A protein surface that mixes greasy and charged side chains poses two problems at once. A binder has to cover the hydrocarbon closely, while leaving polar groups either a partner or access to water. This site on the chemotaxis protein CheW from Eubacteriales is such a surface, with strands rich in valine and isoleucine, acids among them, and arginines in nearby loops.

The target sequence: MGSSINDVNILIDNTSPEEIENKYLTFFCDEQLFGISIAHVVQIVGMQKITAIPESPDYMKGIINLRGNIIPVIDTRVRLKKHQITYDERTCIIISTIGDLTTGLIVDGVDEVINVEKGVIIPTPKSATDTANQYVSGVVTLGNKTILIMDIQKMFTKSEIEQISQ

The starting minibinder, 68 residues long: MTQFERNVAELERLADEYREHFRLRKEGDFYFLYKDGNLVELFNAKLPQAPDLAEYAVNYIRKWAAAQ

The predicted pose of the binder on its target:
Amino acid sequence: MGSSINDVNILIDNTSPEEIENKYLTFFCDEQLFGISIAHVVQIVGMQKITAIPESPDYMKGIINLRGNIIPVIDTRVRLKKHQITYDERTCIIISTIGDLTTGLIVDGVDEVINVEKGVIIPTPKSATDTANQYVSGVVTLGNKTILIMDIQKMFTKSEIEQISQ
Amino acid sequence: MTQFERNVAELERLADEYREHFRLRKEGDFYFLYKDGNLVELFNAKLPQAPDLAEYAVNYIRKWAAAQ
Repeated sequence: MGSSINDVNILIDNTSPEEIENKYLTFFCDEQLFGISIAHVVQIVGMQKITAIPESPDYMKGIINLRGNIIPVIDTRVRLKKHQITYDERTCIIISTIGDLTTGLIVDGVDEVINVEKGVIIPTPKSATDTANQYVSGVVTLGNKTILIMDIQKMFTKSEIEQISQ
Repeated sequence: MTQFERNVAELERLADEYREHFRLRKEGDFYFLYKDGNLVELFNAKLPQAPDLAEYAVNYIRKWAAAQ
């Protein structure tokens, strides 16, 4: 019995709520695969018009307006000290929550939702040389894929959260 | 029916109408919309704004369909 039979004409899946804690949304940034817990995700949207915030850091691209909700967005590439690229049709914004705040991560594209039990996640070594490691809590290997588990709370400073949430 | 239930019913209808391109999947409290095998929309049904999130997904298909 393959899982593909369940997808075409069945629009309701009775998966239990506790399985969400083990699910991660994967996305690309500079050809590297990252994952964030789906529990923090509100939605994925395509690129929106971004209104820049004067005198903000280069990774703080500005705000977007989603149905009247003003949401700050950061560019994940720039936050991770990668060079910025021209956004294209694959570029997405992952809308997530940090406590009561709604934020957005601009990513090169989304990949899939995977199931990862916490015991499989290998903690990130402190001696790693990549600046992205300060935002990464662990690593998972699934087949030939290496997925860096990102802690979304670390992608925003406390000051940024306070200033934008006003 | 609630507004959320109406929006999800419409999303289900549209995904089925355009099944050569779209597939809608529900897991727990989350809805996943795939277009041509790629995840393009995702929303959390547990949130108070869920009716608006479902409507956004409906409009994704409608915008695509209008462009065909």

All structures and binding effects here are computed, and would need experiments to confirm them. Each design is built on, and compared with, the best one so far, called the working design. The starting binder has no reliably predicted position on CheW.

## Design 1: K26E, E27Y and L42V

This form of the binder is predicted to grip the target less tightly. The changes fall in its first and third strands, but neither version docks convincingly, so contacts cannot explain the loss. The starting binder stays.

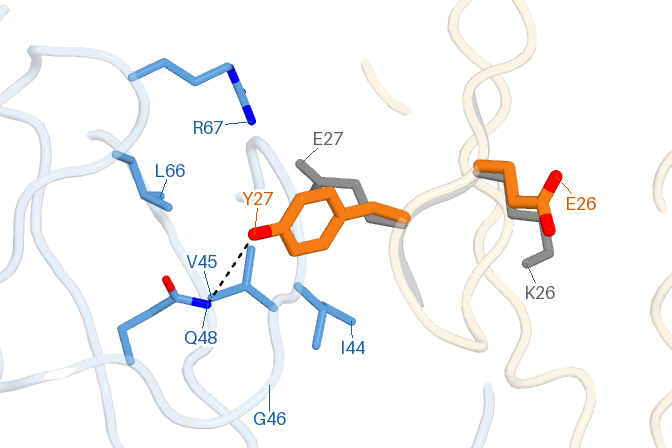
E27Y and K26E near target I44, V45 and R67, with the old binder laid onto the new pose, old side chains gray, new ones orange and target residues blue. These views use one predicted model apiece and draw its polar contacts as dashes; the text follows the consensus of the predictions, so the two can differ.

## Design 2: E41V

The E41V variant is predicted to associate less readily than the working design. It trades an acid in the third strand for a small hydrophobic side chain. There is still no trustworthy interface to interpret, and the change is dropped.

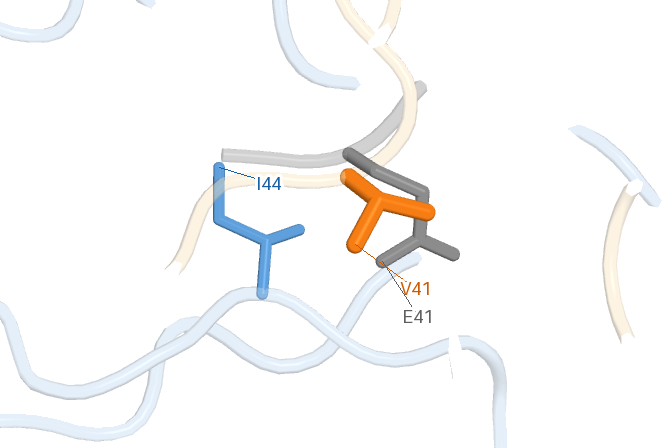
E41V beside target I44.

## Design 3: N38R and V40S

Together, N38R and V40S are expected to improve binding. With these third-strand changes, the binder takes up a credible position for the first time. Its S40 brushes target I44, and its R38 lies near target R90, another positive charge. Neither contact readily explains the gain, and both changes are carried forward.

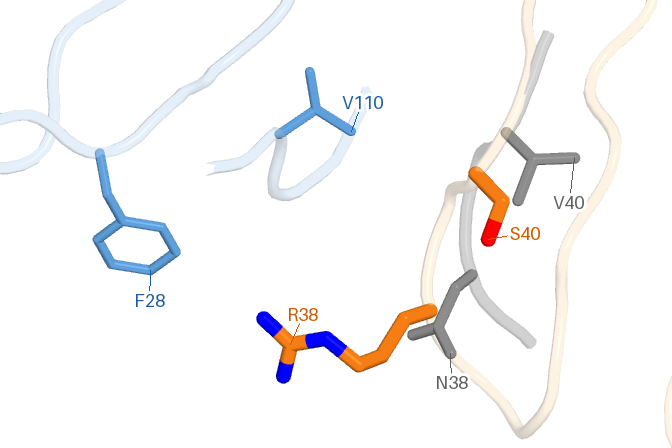
N38R and V40S with target F28 and V110.

## Design 4: L53A

The L53A form is predicted to grip the target far more tightly. In the binder's second helix, L53 rested against target V42 and Q43, whereas alanine reaches only Q43. Binder Q49 now settles against target V42, while binder N44 loses its backbone hydrogen bond to that valine. The smaller side chain may let the helix seat better, and it joins the working design.

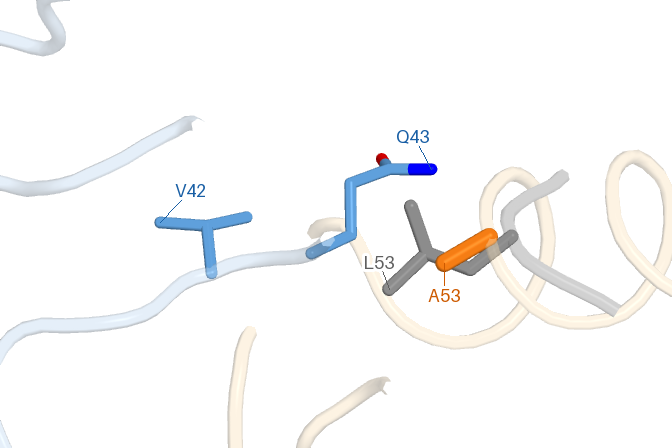
L53A beside target V42 and Q43.

## Design 5: E27F, G28Q and L39Y

This variant is computed to associate far less readily. In the binder's first strand, E27 formed a salt bridge with target K23, though it also lay against the like-charged target D13. Binder G28, in a loop, grazed target T15, and binder L39, in the third strand, leaned on target E112. The variant cannot be placed reliably, so the blame cannot be divided, and all three changes are dropped.

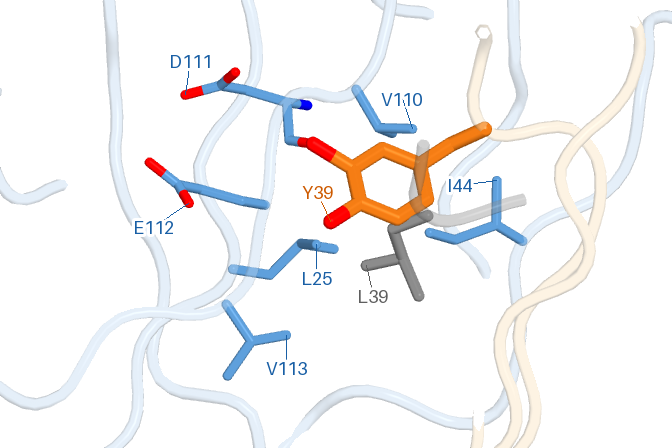
L39Y among target L25, I44, V110 and E112.

## Design 6: L47G, Q49H and A53L

These changes are expected to weaken binding sharply. The binder's loop residue L47 and helix residue Q49 both covered target V42, with its A53 against target Q43. No dependable arrangement remains. Restoring leucine undoes a helpful change, and glycine removes a hydrophobic side chain, so both may contribute. The working design stands.

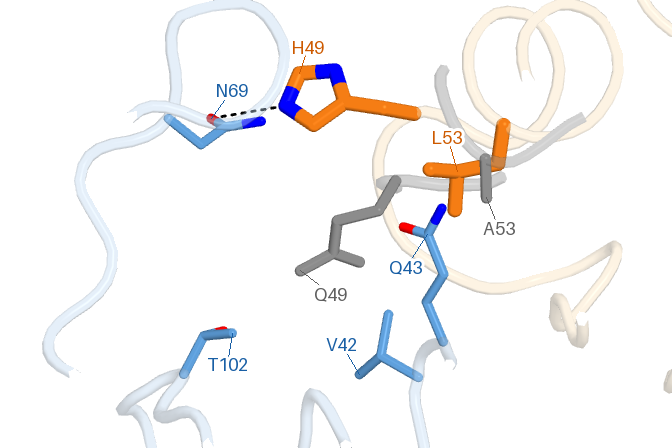
Q49H and A53L near target V42 and Q43.

## Design 7: F32Y

The F32Y form is predicted to hold the target more tightly. In the binder's second strand, phenylalanine lay against target I38 and V113, while tyrosine keeps only the contact with V113. The added hydroxyl makes no evident hydrogen bond to CheW, so the contacts leave the gain unexplained. Y32 is kept.

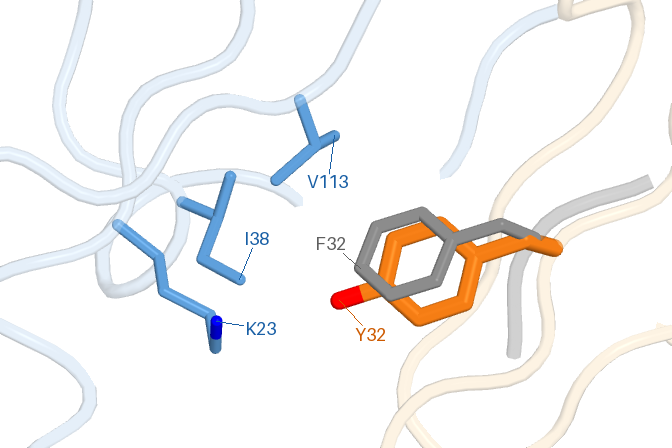
F32Y with target K23, I38 and V113.

## Design 8: Q3E and E17K

This variant is predicted to associate about as readily as the working design. Both positions are in the binder's first helix and had no lasting contact with CheW. Now E3 skims target R67, while K17 stays unengaged. Binder K26 gains a backbone hydrogen bond to target D13, and binder E27 rests against the same residue, without clear benefit. Neither change is kept.

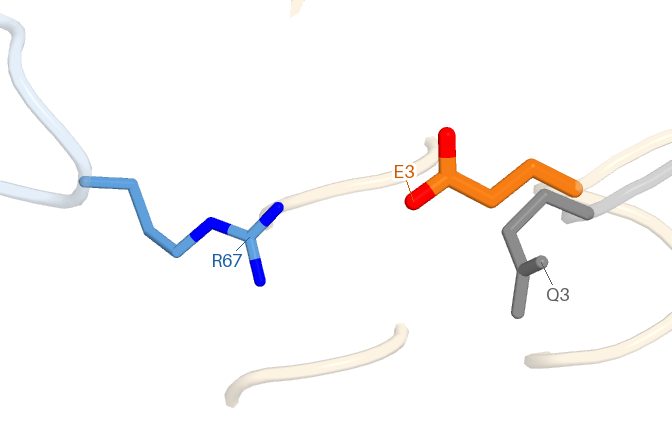
Q3E near target R67.

## Design 9: R25A and L42G

R25A with L42G is expected to weaken binding greatly. Binder L42 lay against target V41 and I44 and made a backbone hydrogen bond to I44. Glycine keeps that bond but has no side chain to bury. In the first strand, binder R25 had no regular partner, and A25 just reaches target D7.

The binder also shifts, its F30 moving from target I20 onto V41 and I44. Losing the leucine's hydrophobic cover is a plausible cause, though the two changes are not separated. Both are discarded.

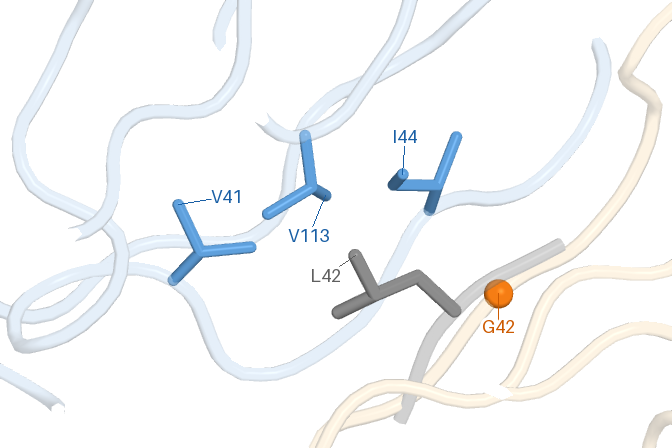
L42G with target V41, I44 and V113.

## Design 10: L39A

The L39A form is predicted to grip the target far less tightly. Binder L39 pressed against target E112, whereas alanine makes a backbone hydrogen bond to target D111 instead. Binder Y32 gains contact with target I38, but binder L42 and Q49 ease away from target V41 and V42, respectively. The new bond apparently cannot replace the leucine's packing, and L39 stays.

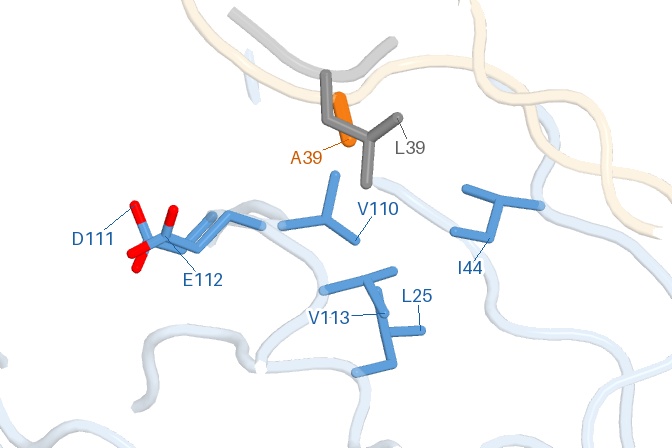
L39A near target V110, D111 and E112.

## Design 11: L39Q

The L39Q variant is computed to associate far less readily. Glutamine trades the contact with target E112 for one with target V110, and bonds to the backbone of target D111. Binder E27 also stops resting against target K23. Since glutamine is close to leucine in size, the position probably needs hydrophobic character as well as bulk. The change is dropped.

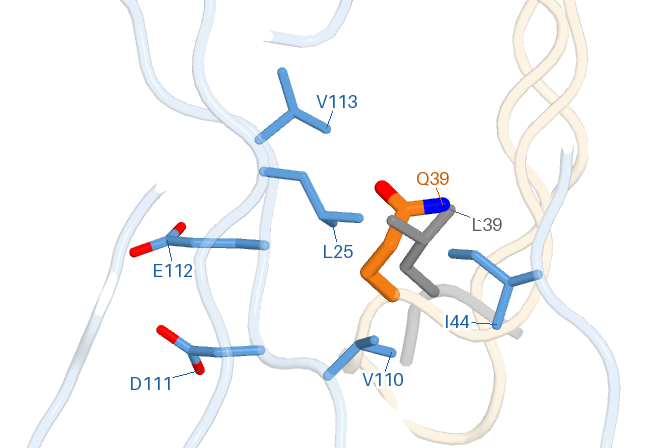
L39Q among target L25, V110, D111 and E112.

## Design 12: F30I and L47W

F30I with L47W is expected to leave binding about as it is. In the binder's second strand, F30 sat against target I20 and I38, which isoleucine only grazes. In the loop, W47 keeps the leucine's contact with target V42, reaches target T97 and hydrogen bonds to the backbone of target V41. Binder L42 swaps target V41 for I38. Gains and losses may cancel, and neither change is adopted.

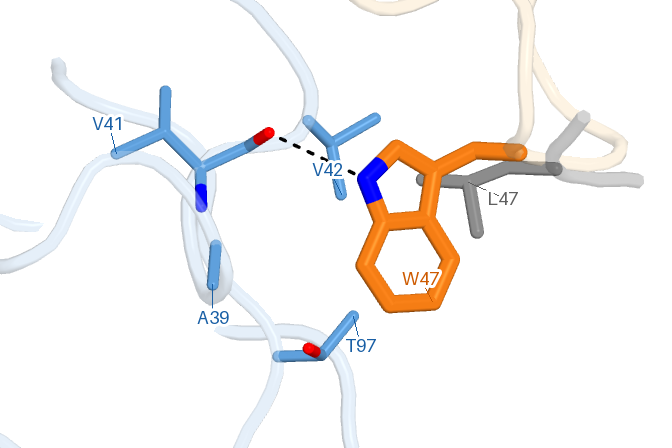
L47W with target V41, V42 and T97.

## Design 13: E17K

The E17K form is predicted to grip the target about as tightly as before. Neither charge at this first-helix position engages CheW consistently. Packing is lost between binder E27 and target K23, and between binder L42 and target V41, which suggests that those contacts matter little. The working design keeps E17.

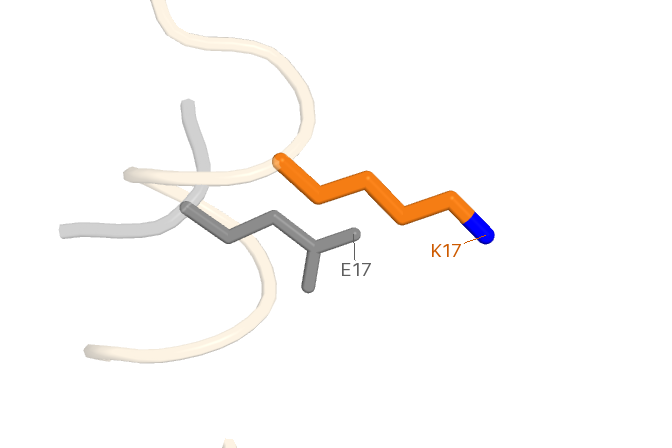
E17K, with no target residue close enough to draw.

## Design 14: R19L, F43R and D52E

This variant is predicted to associate far less readily. Binder R19, in a loop, had no stable contact, and binder F43, in the third strand, lightly touched target V42 and Q43. Binder D52, in the second helix, formed a salt bridge with target R67.

The variant no longer docks convincingly. A charge in place of the aromatic ring, or a longer acid at the salt bridge, could be responsible, but neither is tested alone. All three changes are dropped.

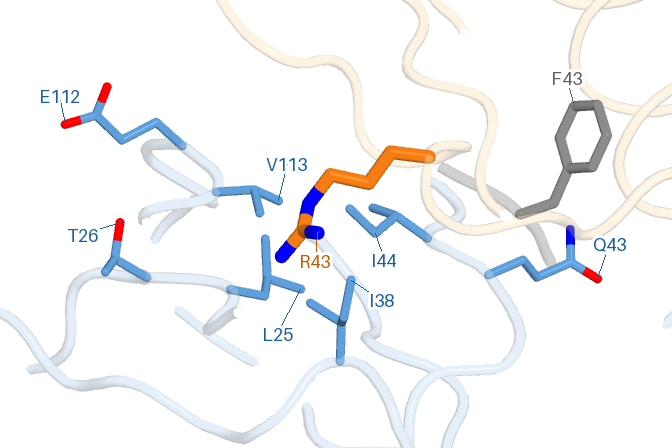
F43R near target L25, I38 and I44, with the variant laid onto the earlier design's pose.

## Design 15: E12R, L24V and E41V

These changes are expected to improve binding. Binder E12 in the first helix and L24 in the first strand had faint contacts with target V8 and N9, respectively, which their replacements lose. Binder E41 skimmed target I44 and V45, and valine skims only I44.

The binder shifts, bringing its R38 against target R90 and moving its L39 from target E112 to V110. That repositioning may matter more than the new side chains' own contacts. E41V alone was unfavorable in the starting binder, so either its effect depends on context or its companions outweigh it. All three are carried forward.

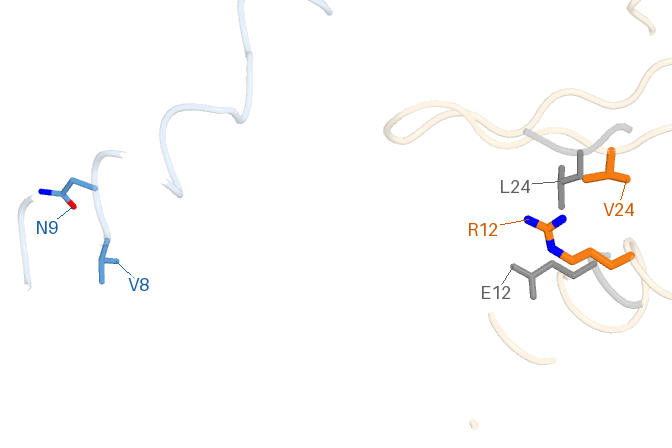
L24V and E12R with target V8 and N9.

## Design 16: N44H, Q49G and Y56F

This form is predicted to grip the target far less tightly. Binder N44 in the third strand and Q49 in the second helix only brushed target V42. Farther along that helix, Y56 lay on target V45 and hydrogen bonded to the backbone of target G46.

The variant has no reliable placement. Phenylalanine lacks the hydroxyl for that bond, and glycine tends to loosen helices, so either could contribute. None of the changes is kept.

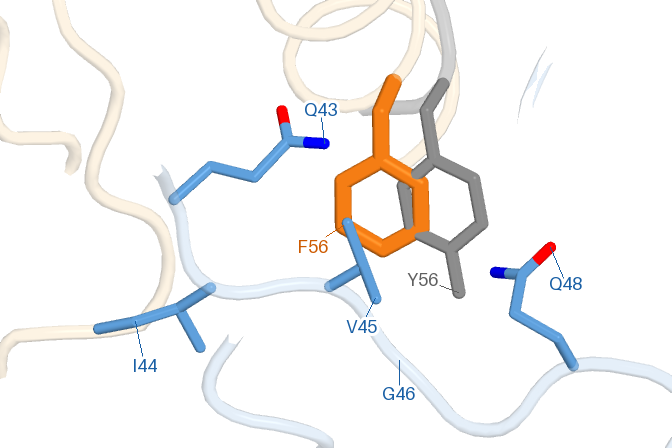
Y56F beside target V45 and G46.

## Design 17: F30Y

The F30Y variant is predicted to associate about as readily as the working design. Tyrosine preserves the ring's contact with target I38, adds one with target I20 and hydrogen bonds to the I38 backbone. The bond may only repay the cost of taking the hydroxyl out of water. F30 stays.

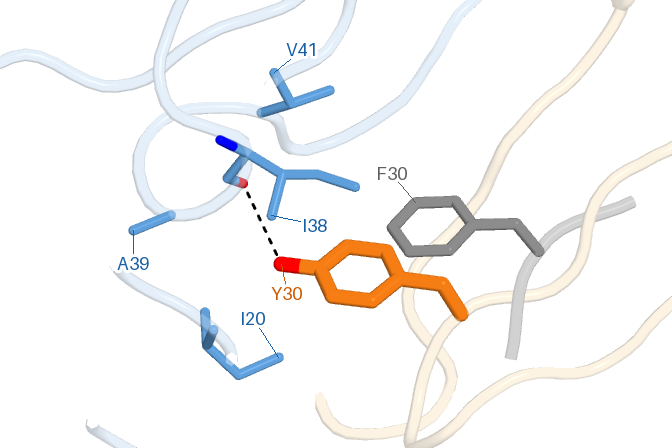
F30Y with target I20, I38, A39 and V41.

## What CheW asks of a binder

The best design overall is design 15, which carries E12R, L24V, F32Y, N38R, V40S, E41V and L53A. It is predicted to bind far better than the starting binder, with a confidently modelled interface.

Its sequence: MTQFERNVAELRRLADEYREHFRVRKEGDFYYLYKDGRLSVLFNAKLPQAPDAAEYAVNYIRKWAAAQ

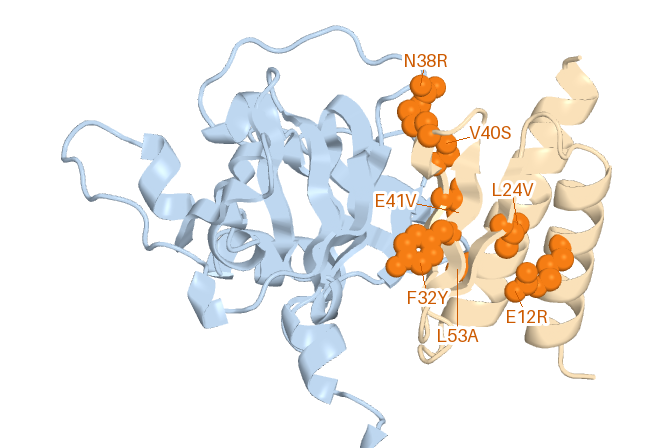
The whole final complex, with the target pale blue, the binder pale orange and side chains that differ from the start as orange spheres.

The predictions favor a binder that joins backbone hydrogen bonding with hydrophobic cover. Binder L42 supplies both at target I44, while binder L39 and L47 cover target V110 and V42, respectively. In the second strand, binder F30 meets target I38 and binder Y32 meets target V113. Tyrosine is preferred to phenylalanine at position 32, while either serves at 30.

On the binder's second helix, the predictions favor a small side chain at 53, against target Q43. The best design also has Y56 lying on target V45 and bonding to the backbone of target G46. Its acids meet the target's bases, with binder D52 and E55 paired to target R67, and first-strand E27 to target K23.

The clearest things to avoid are a small or polar residue at binder position 39 and leucine's bulk at 53, since single changes isolate those effects. Glycine at 42 or 47, arginine at 43 and loss of the Y56 hydroxyl also look risky, though each came with other changes. An extra hydrogen bond is no guarantee of better predicted binding here, especially when it comes at the expense of a well-placed hydrophobic side chain.